A nanobody against a bacterial HEPN domain protein

The surface that the nanobody covered on this bacterial HEPN domain-containing protein was made of helices and neighbouring loops, with nonpolar patches among charged side chains and exposed backbone.

Target sequence: MQKTIDYWLEEAEEASKVADHLFEKKDFSYSLFFGHLAVEKIIKAIYIKKRNEHAPQIHNLVRLAEQAGIALSAEQKETLIIITAFNLESRYPDEKRSFRIKCTEQYTKVELTKIREVIKWLKSIMQS

Starting nanobody: QVQLAESGGGLVQAGGSLRLSCAASGRTLSILYMGWFRQAPGKERDFVAGILVPGGITYYADSVKGRFTITRDNYKNTLYLQMDSLKPEDTAVYYCKGDALYYDEPDIVEVWGQGTLVTVSS

Predicted structure:
Amino acid sequence: MQKTIDYWLEEAEEASKVADHLFEKKDFSYSLFFGHLAVEKIIKAIYIKKRNEHAPQIHNLVRLAEQAGIALSAEQKETLIIITAFNLESRYPDEKRSFRIKCTEQYTKVELTKIREVIKWLKSIMQS
Amino acid sequence: QVQLAESGGGLVQAGGSLRLSCAASGRTLSILYMGWFRQAPGKERDFVAGILVPGGITYYADSVKGRFTITRDNYKNTLYLQMDSLKPEDTAVYYCKGDALYYDEPDIVEVWGQGTLVTVSS
């Protein structure tokens, strides 16, 4: 199971790097999508560490965190609800950008900062 | 479960205006996205306008930019579409869509209203 935990942590780091790169390229909605993937992957690593079983395929981050045994404050729950919304890029079947949700630079910067704070918090849970 | 109810459709002359409403009701953890789609007879359902609820970010199809305005009332949990400068090409059944997050569901759930007819006469 430690190899599987390390895999998810490495995948989360890669997603976070992609999110930063996309922000620099002004692909803001894609940046937030990959930011949310980083959060999801760390929660999966915590799930495996605490449950010693495969992480479920759950994109509802509140539900995933609670099943991983993570205690959520009201503020943390609200933040995970917002981050879950960034999954919506995967729900539009159009490969073309005509239907895609576009986020402003200012909004994205604020939300990426929140995502980075969540990632730091989740990593501290992994190390306790 | 969330239920979506559209209203405000009807018959209007070209150049006129209509305001569509979509009331969301029922239990949900959050509504993450709401949007308007339309389907003319014999055509596929096309995107019109949408709003990402966190941040209030709005998007419009090119065919309606400058003529249609999407807004949402957080307190009433209601989505609006103000349609100005209507053209016969805007004739369609207009559908409200929501992407809802439920506590007991693993994924975001797509919800649709039953639609409201807009007819624009020349």
């Amino acid at each position: 199971m430690q190899k599987t935990i390390d895999y998810w942590l490495e995948e989360a780091e890669e997603a976070s790097k992609v999110a930063d790169h996309l922000f620099e390229k002004k692909d803001f909605s894609y940046s937030l999508f990959f930011g949310h993937l980083a959060v999801e992957k760390i929660i999966k690593a915590i799930y495996i560490k605490k449950r010693n079983e495969h992480a479920p395929q759950i994109h509802n981050l509140v539900r995933l965190a609670e099943q991983a045994g993570i205690a959520l404050s009201a503020e943390q729950k609200e933040t995970l609800i917002i981050i879950t919304a960034f999954n919506l890029e995967s729900r539009y079947p159009d490969e073309k950008r005509s239907f895609r949700i576009k986020c402003t630079e200012q909004y994205t910067k604020v939300e990426l900062t929140k995502i980075r704070e969540v990632i730091k918090w989740l990593k501290s849970i992994m190390q306790s | 479960q969330v239920q979506l109810a559209e209203s405000g459709g009807g018959l209007v002359q070209a150049g006129g205006s209509l305001r569509l409403s979509c009331a969301a009701s029922g239990r949900t953890l959050s509504i993450l996205y709401m949007g308007w789609f339309r389907q003319a007879p014999g055509k596929e359902r096309d995107f019109v306008a949408g709003i990402l609820v966190p941040g209030g970010i709005t998007y419009y199809a090119d065919s309606v930019k400058g003529r249609f305005t999407i807004t949402r009332d957080n307190y009433k949990n209601t989505l609006y579409l103000q349609m100005d400068s209507l053209k016969p090409e805007d004739t369609a059944v207009y559908y409200c869509k929501g992407d809802a997050l439920y506590y007991d569901e693993p994924d975001i759930v797509e919800v649709w209203g039953q639609g409201t007819l807009v007819t624009v006469s020349s």

All structures and effects on binding described here came from a prediction model, not from laboratory experiments. Residues are numbered sequentially along each chain, without an antibody numbering scheme. Each variant was built on the current lead, the best design up to that point, and compared with it.

The first variant was Leu32→Arg/Leu52→Gly. In the starting nanobody, Leu32 of CDR1 lay against target Thr84 and Ala85, and Leu52 of CDR2 against target Ile101. Predicted affinity decreased sharply, and the model found no reliable binding pose. Putting a charge on a largely nonpolar patch and deleting a hydrophobic side chain could each have been responsible.

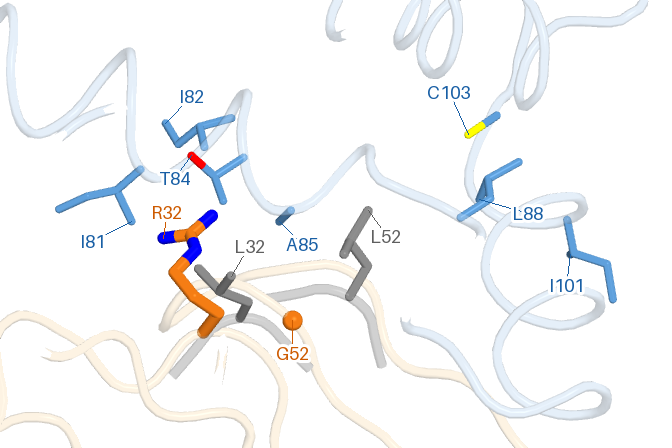
Leu32→Arg/Leu52→Gly near target Thr84, Ala85 and Ile101, with old side chains in gray, new ones in orange and target residues in blue. In every panel, a dashed line is a polar contact in that particular model; the discussion ignores those that don't recur across predictions.

Leu101→Met/Asp107→Ser altered CDR3. Leu101 touched target Asn60, Ile81 and Thr84, while Asp107 hydrogen-bonded to the backbone of target His59. The variant was a far poorer predicted binder and could not be placed with confidence. Flexible methionine may have fitted less snugly than leucine, or serine may have been too short to keep the bond.

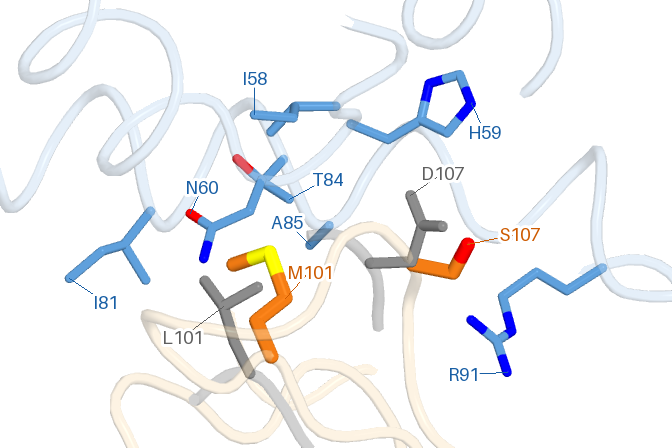
Leu101→Met/Asp107→Ser laid onto the lead's pose, with target His59, Asn60, Ile81 and Thr84.

In Pro54→Gly/Ile108→Leu, the CDR2 proline had rested on target Ile82, its backbone hydrogen-bonded to target Tyr107. The CDR3 isoleucine had contacted target Thr84, Leu88 and Arg91. This pair scored far below the lead, with no dependable pose. Glycine loosens a loop and leucine branches differently from isoleucine, so either could have disturbed the fit.

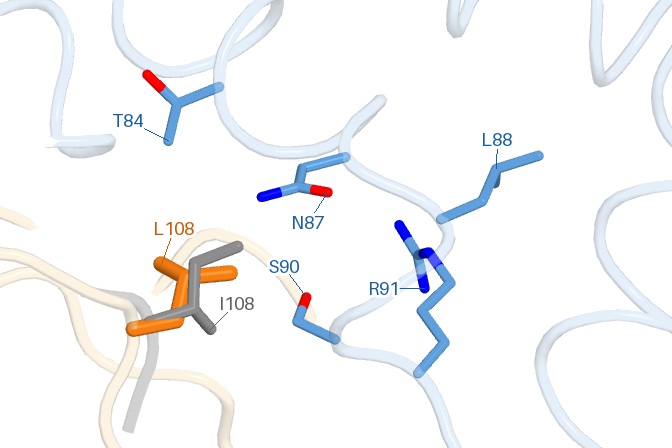
Ile108→Leu beside target Thr84, Leu88 and Arg91.

Leu32→Phe/Tyr59→Lys replaced the leucine on target Thr84 and Ala85, along with a CDR2 tyrosine that lay on target Ile101 and Lys102 and hydrogen-bonded to the backbone of Lys102 and Cys103. It was predicted to bind much more weakly, and no convincing complex emerged. Phenylalanine may have crowded its site, or the new lysine may have been repelled by target Lys102.

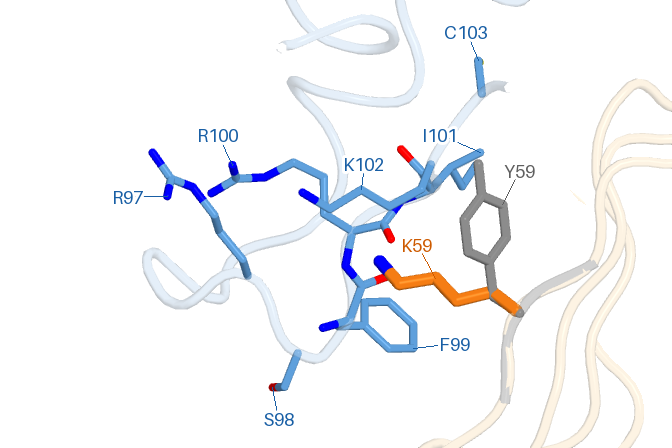
Leu32→Phe/Tyr59→Lys laid onto the lead's pose, showing position 59 with target Ile101, Lys102 and Cys103.

Glu105→Asp shortened a CDR3 residue whose backbone hydrogen-bonded to target Asn60. The change was predicted to be harmful. That bond survived, but binder Phe37 and Phe47 lost target Phe99, and binder Leu52 lost target Ile101. The local contacts did not explain these distant losses.

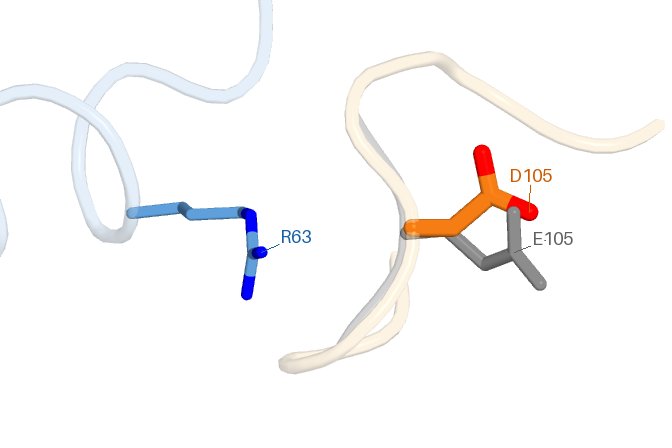
Glu105→Asp near target Arg63.

Asp99→Ala removed a CDR3 carboxylate that sat against target Leu88. Predicted affinity increased, and this variant became the current lead. Ala99 touched both Leu88 and Phe99 of the target, probably suiting these nonpolar neighbours better than a charge that is costly to bury. Binder Lys97 and Tyr59 also gained contacts with Phe99, while framework Phe37 and Phe47 left it, the latter moving to target Arg100.

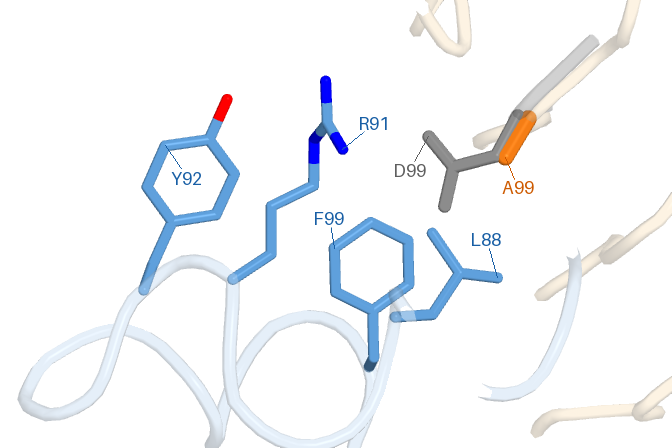
Asp99→Ala among target Leu88, Arg91, Tyr92 and Phe99.

Leu101→Glu/Pro106→Leu changed the leucine on target Asn60, Ile81 and Thr84, and a CDR3 proline that lay on target Ile58 and made backbone-to-backbone hydrogen bonds with His59 and Asn60. The variant scored far below the new lead and had no reliable pose. A charge against Ile81 was a plausible cause, though the proline change could not be excluded.

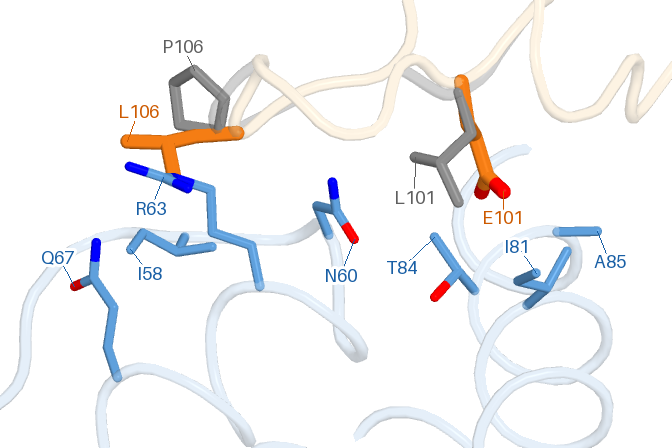
Leu101→Glu/Pro106→Leu laid onto the lead's pose, with target Ile58, Asn60, Ile81 and Thr84.

Next came Tyr59→His/Leu101→Gln. Tyr59 now hydrogen-bonded to the backbone of target Phe99 and lay along Arg100, Ile101 and Lys102, while Leu101 kept its earlier partners. Predicted affinity fell steeply, leaving the pose uncertain. Both replacements were more polar, and histidine probably lacked the reach of tyrosine.

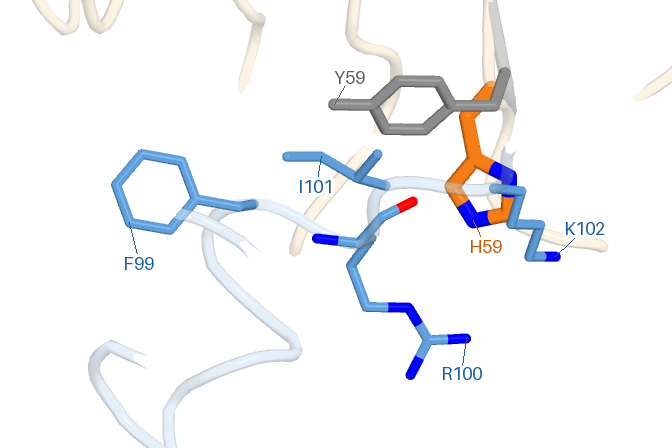
Tyr59→His/Leu101→Gln laid onto the lead's pose, showing position 59 with target Phe99, Arg100, Ile101 and Lys102.

Tyr59→Leu/Pro106→Val put aliphatic side chains in place of the tyrosine bonded to target Phe99 and the proline on target Ile58. It was a much poorer predicted binder, with no trustworthy placement. Leucine lacks tyrosine's ring and hydroxyl, and valine may have reshaped CDR3.

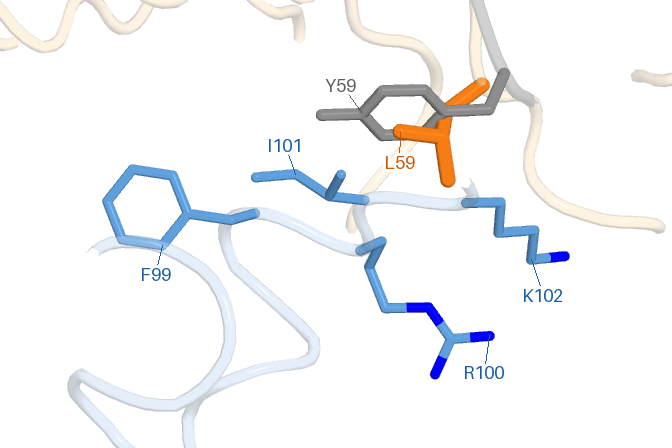
Tyr59→Leu/Pro106→Val laid onto the lead's pose, showing position 59 beside target Phe99 through Lys102.

Asp104→Met/Asp107→Ser removed two acids from CDR3. Asp104 only grazed target Arg63, whereas Asp107 touched target His59 and formed a salt bridge with Arg91. The pair was predicted to be very harmful, and the model settled on no clear pose. Losing negative charge near two target arginines may have been the reason.

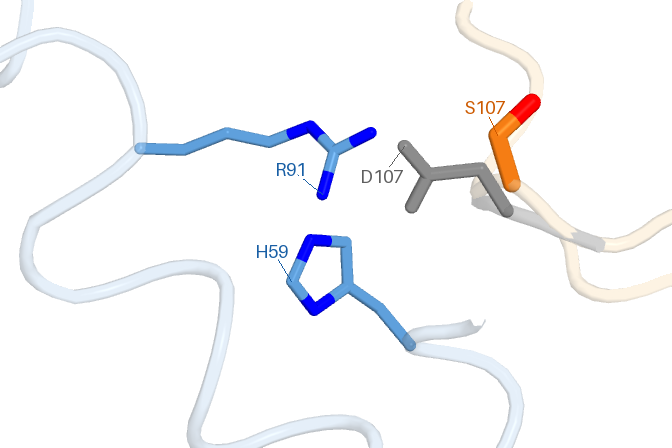
Asp104→Met/Asp107→Ser laid onto the lead's pose, showing position 107 with target His59 and Arg91.

Leu101→Glu/Tyr102→Phe changed the leucine on target Asn60, Ile81 and Thr84, and the adjacent tyrosine, whose backbone hydrogen-bonded to Asn60. Binding was predicted to be far weaker, again without a credible pose. Since phenylalanine removed only a hydroxyl, the glutamate was the likelier culprit.

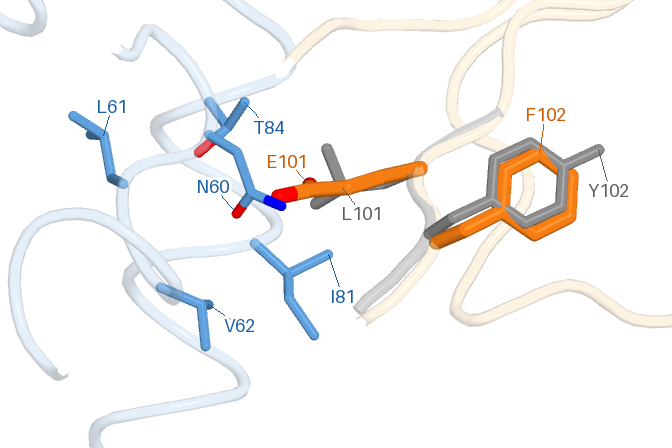
Leu101→Glu/Tyr102→Phe laid onto the lead's pose, with target Asn60, Ile81 and Thr84.

Pro54→Asp changed only the proline that touched target Ile82 and bonded through its backbone to target Tyr107. Predicted affinity decreased greatly, and no reliable complex was found. Here the loss belonged to one position. Proline probably supplied loop rigidity and a nonpolar surface, which neither aspartate nor the earlier glycine could offer.

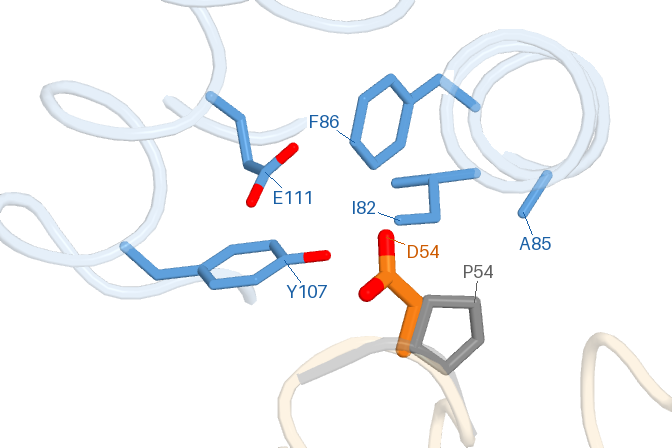
Pro54→Asp laid onto the lead's pose, with target Ile82, Ala85, Phe86 and Tyr107.

Leu52→Phe/Tyr103→Glu replaced the leucine on target Ile101 and a CDR3 tyrosine that touched and hydrogen-bonded to target Glu66. The variant was a better predicted binder and became the current lead. Phe52 lay against target Ala85, Phe86 and Leu88, and Glu103 formed a salt bridge with target Lys77, although it sat near the like charge of Glu66. Binder Tyr59 lost its hold on target Phe99 and Ile101. Fuller hydrophobic packing, the new ion pair or both could account for the gain.

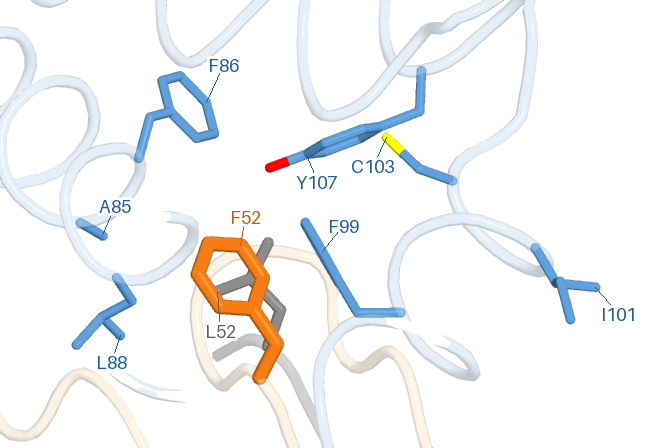
Leu52→Phe/Tyr103→Glu, showing position 52 among target Ala85, Phe86, Leu88 and Ile101.

Leu29→Tyr enlarged a CDR1 residue that rested on target Val62 and Ile81. It scored below the lead. Tyr29 made no consistent contact with the target, suggesting that the ring did not fit where leucine had.

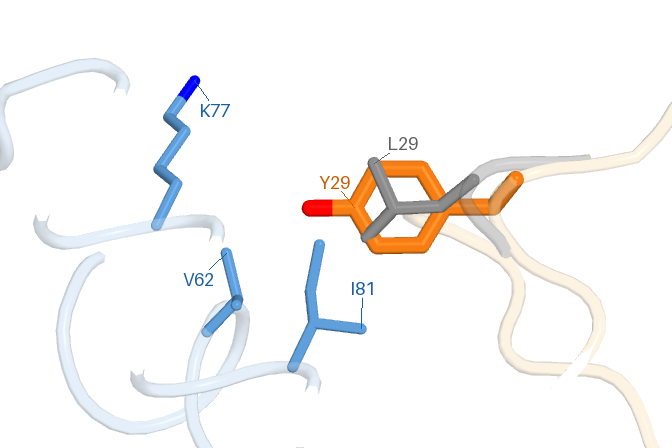
Leu29→Tyr near target Val62, Lys77 and Ile81.

In Tyr33→Val/Tyr102→Arg, the CDR1 tyrosine had only brushed target Leu88, and Tyr102 had made its backbone hydrogen bond to target Asn60. The variant was predicted to bind far more weakly. Val33 reached target Phe99 and binder Tyr59 regained its lost contacts, but Arg102 hardly met Asn60. The missing backbone bond may have outweighed those gains.

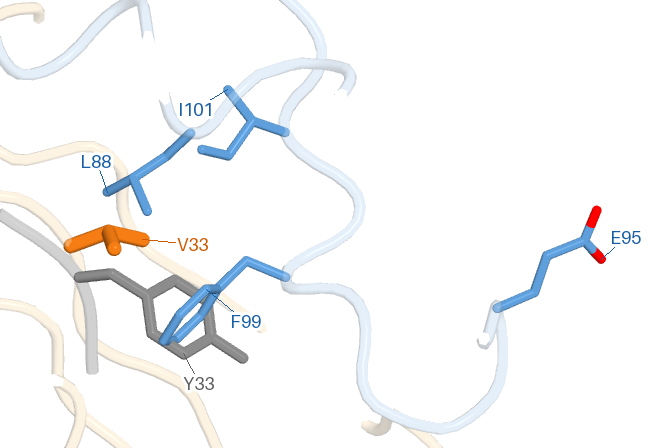
Tyr33→Val/Tyr102→Arg, showing position 33 with target Leu88, Glu95, Phe99 and Ile101.

Tyr33→Ser/Pro106→Lys replaced the same tyrosine at the edge of target Leu88, and the proline that lay on target Ile58 and paired with the backbone of His59 and Asn60. It was predicted to bind more tightly and became the current lead. Ser33 had no lasting target contact, while Lys106 kept all of the proline's interactions. Binder Phe37 gained target Tyr92, Phe47 gained Asp94, and Lys97 formed a salt bridge with Glu95, though binder Ile108 lost target Leu88 and Glu110 lost its bond to Tyr92. Removing the bulky tyrosine may have let the framework settle differently, but neither change was tested alone. Evidently neither Tyr33 nor Pro106 was indispensable in the model.

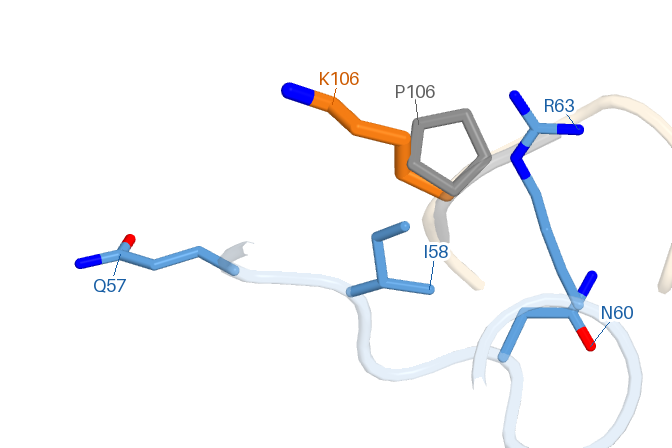
Tyr33→Ser/Pro106→Lys, showing position 106 with target Gln57, Ile58, Asn60 and Arg63.

This lead was the best design overall, carrying Tyr33→Ser/Leu52→Phe/Asp99→Ala/Tyr103→Glu/Pro106→Lys. It was a far better predicted binder than the starting nanobody, with a confidently modelled interface.

Final nanobody: QVQLAESGGGLVQAGGSLRLSCAASGRTLSILSMGWFRQAPGKERDFVAGIFVPGGITYYADSVKGRFTITRDNYKNTLYLQMDSLKPEDTAVYYCKGAALYEDEKDIVEVWGQGTLVTVSS

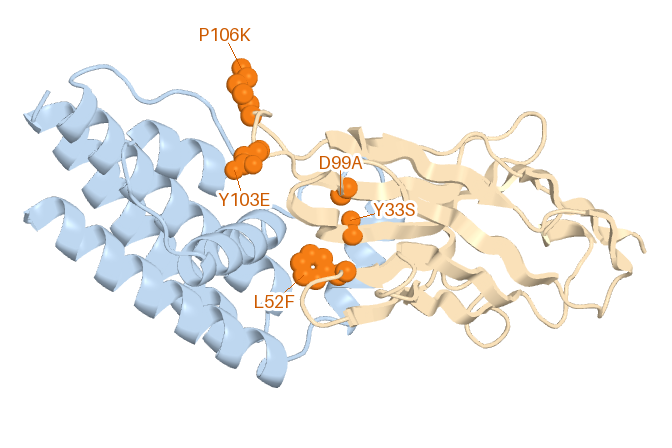
The final complex, with the target in pale blue, the binder in pale orange and the side chains that differ from the start as orange spheres.

The predictions favored nonpolar side chains over the target's Ile81 to Leu88 stretch: leucine at binder positions 29, 32 and 101, proline at 54, phenylalanine at 52 and a small, uncharged alanine at 99. Binder Tyr59 and framework Phe37 and Phe47 covered the neighbouring region from target Tyr92 to Lys102. CDR3 held target His59 and Asn60 through the backbone of residues 102, 105 and 106. Salt bridges completed the final interface, joining binder Glu103, Lys97 and Glu110 to target Lys77, Glu95 and Arg91, respectively.

The clearest changes to avoid, each predicted to be harmful on its own, were aspartate at 54, tyrosine at 29 and aspartate at 105. Every replacement of binder Leu32, Tyr59, Leu101, Tyr102, Asp107 or Ile108 also accompanied a large predicted loss, but always alongside a second change, so the case for keeping them was less certain. Overall, the predictions favored keeping charge off the hydrophobic patch and preserving the backbone pairing with target Asn60.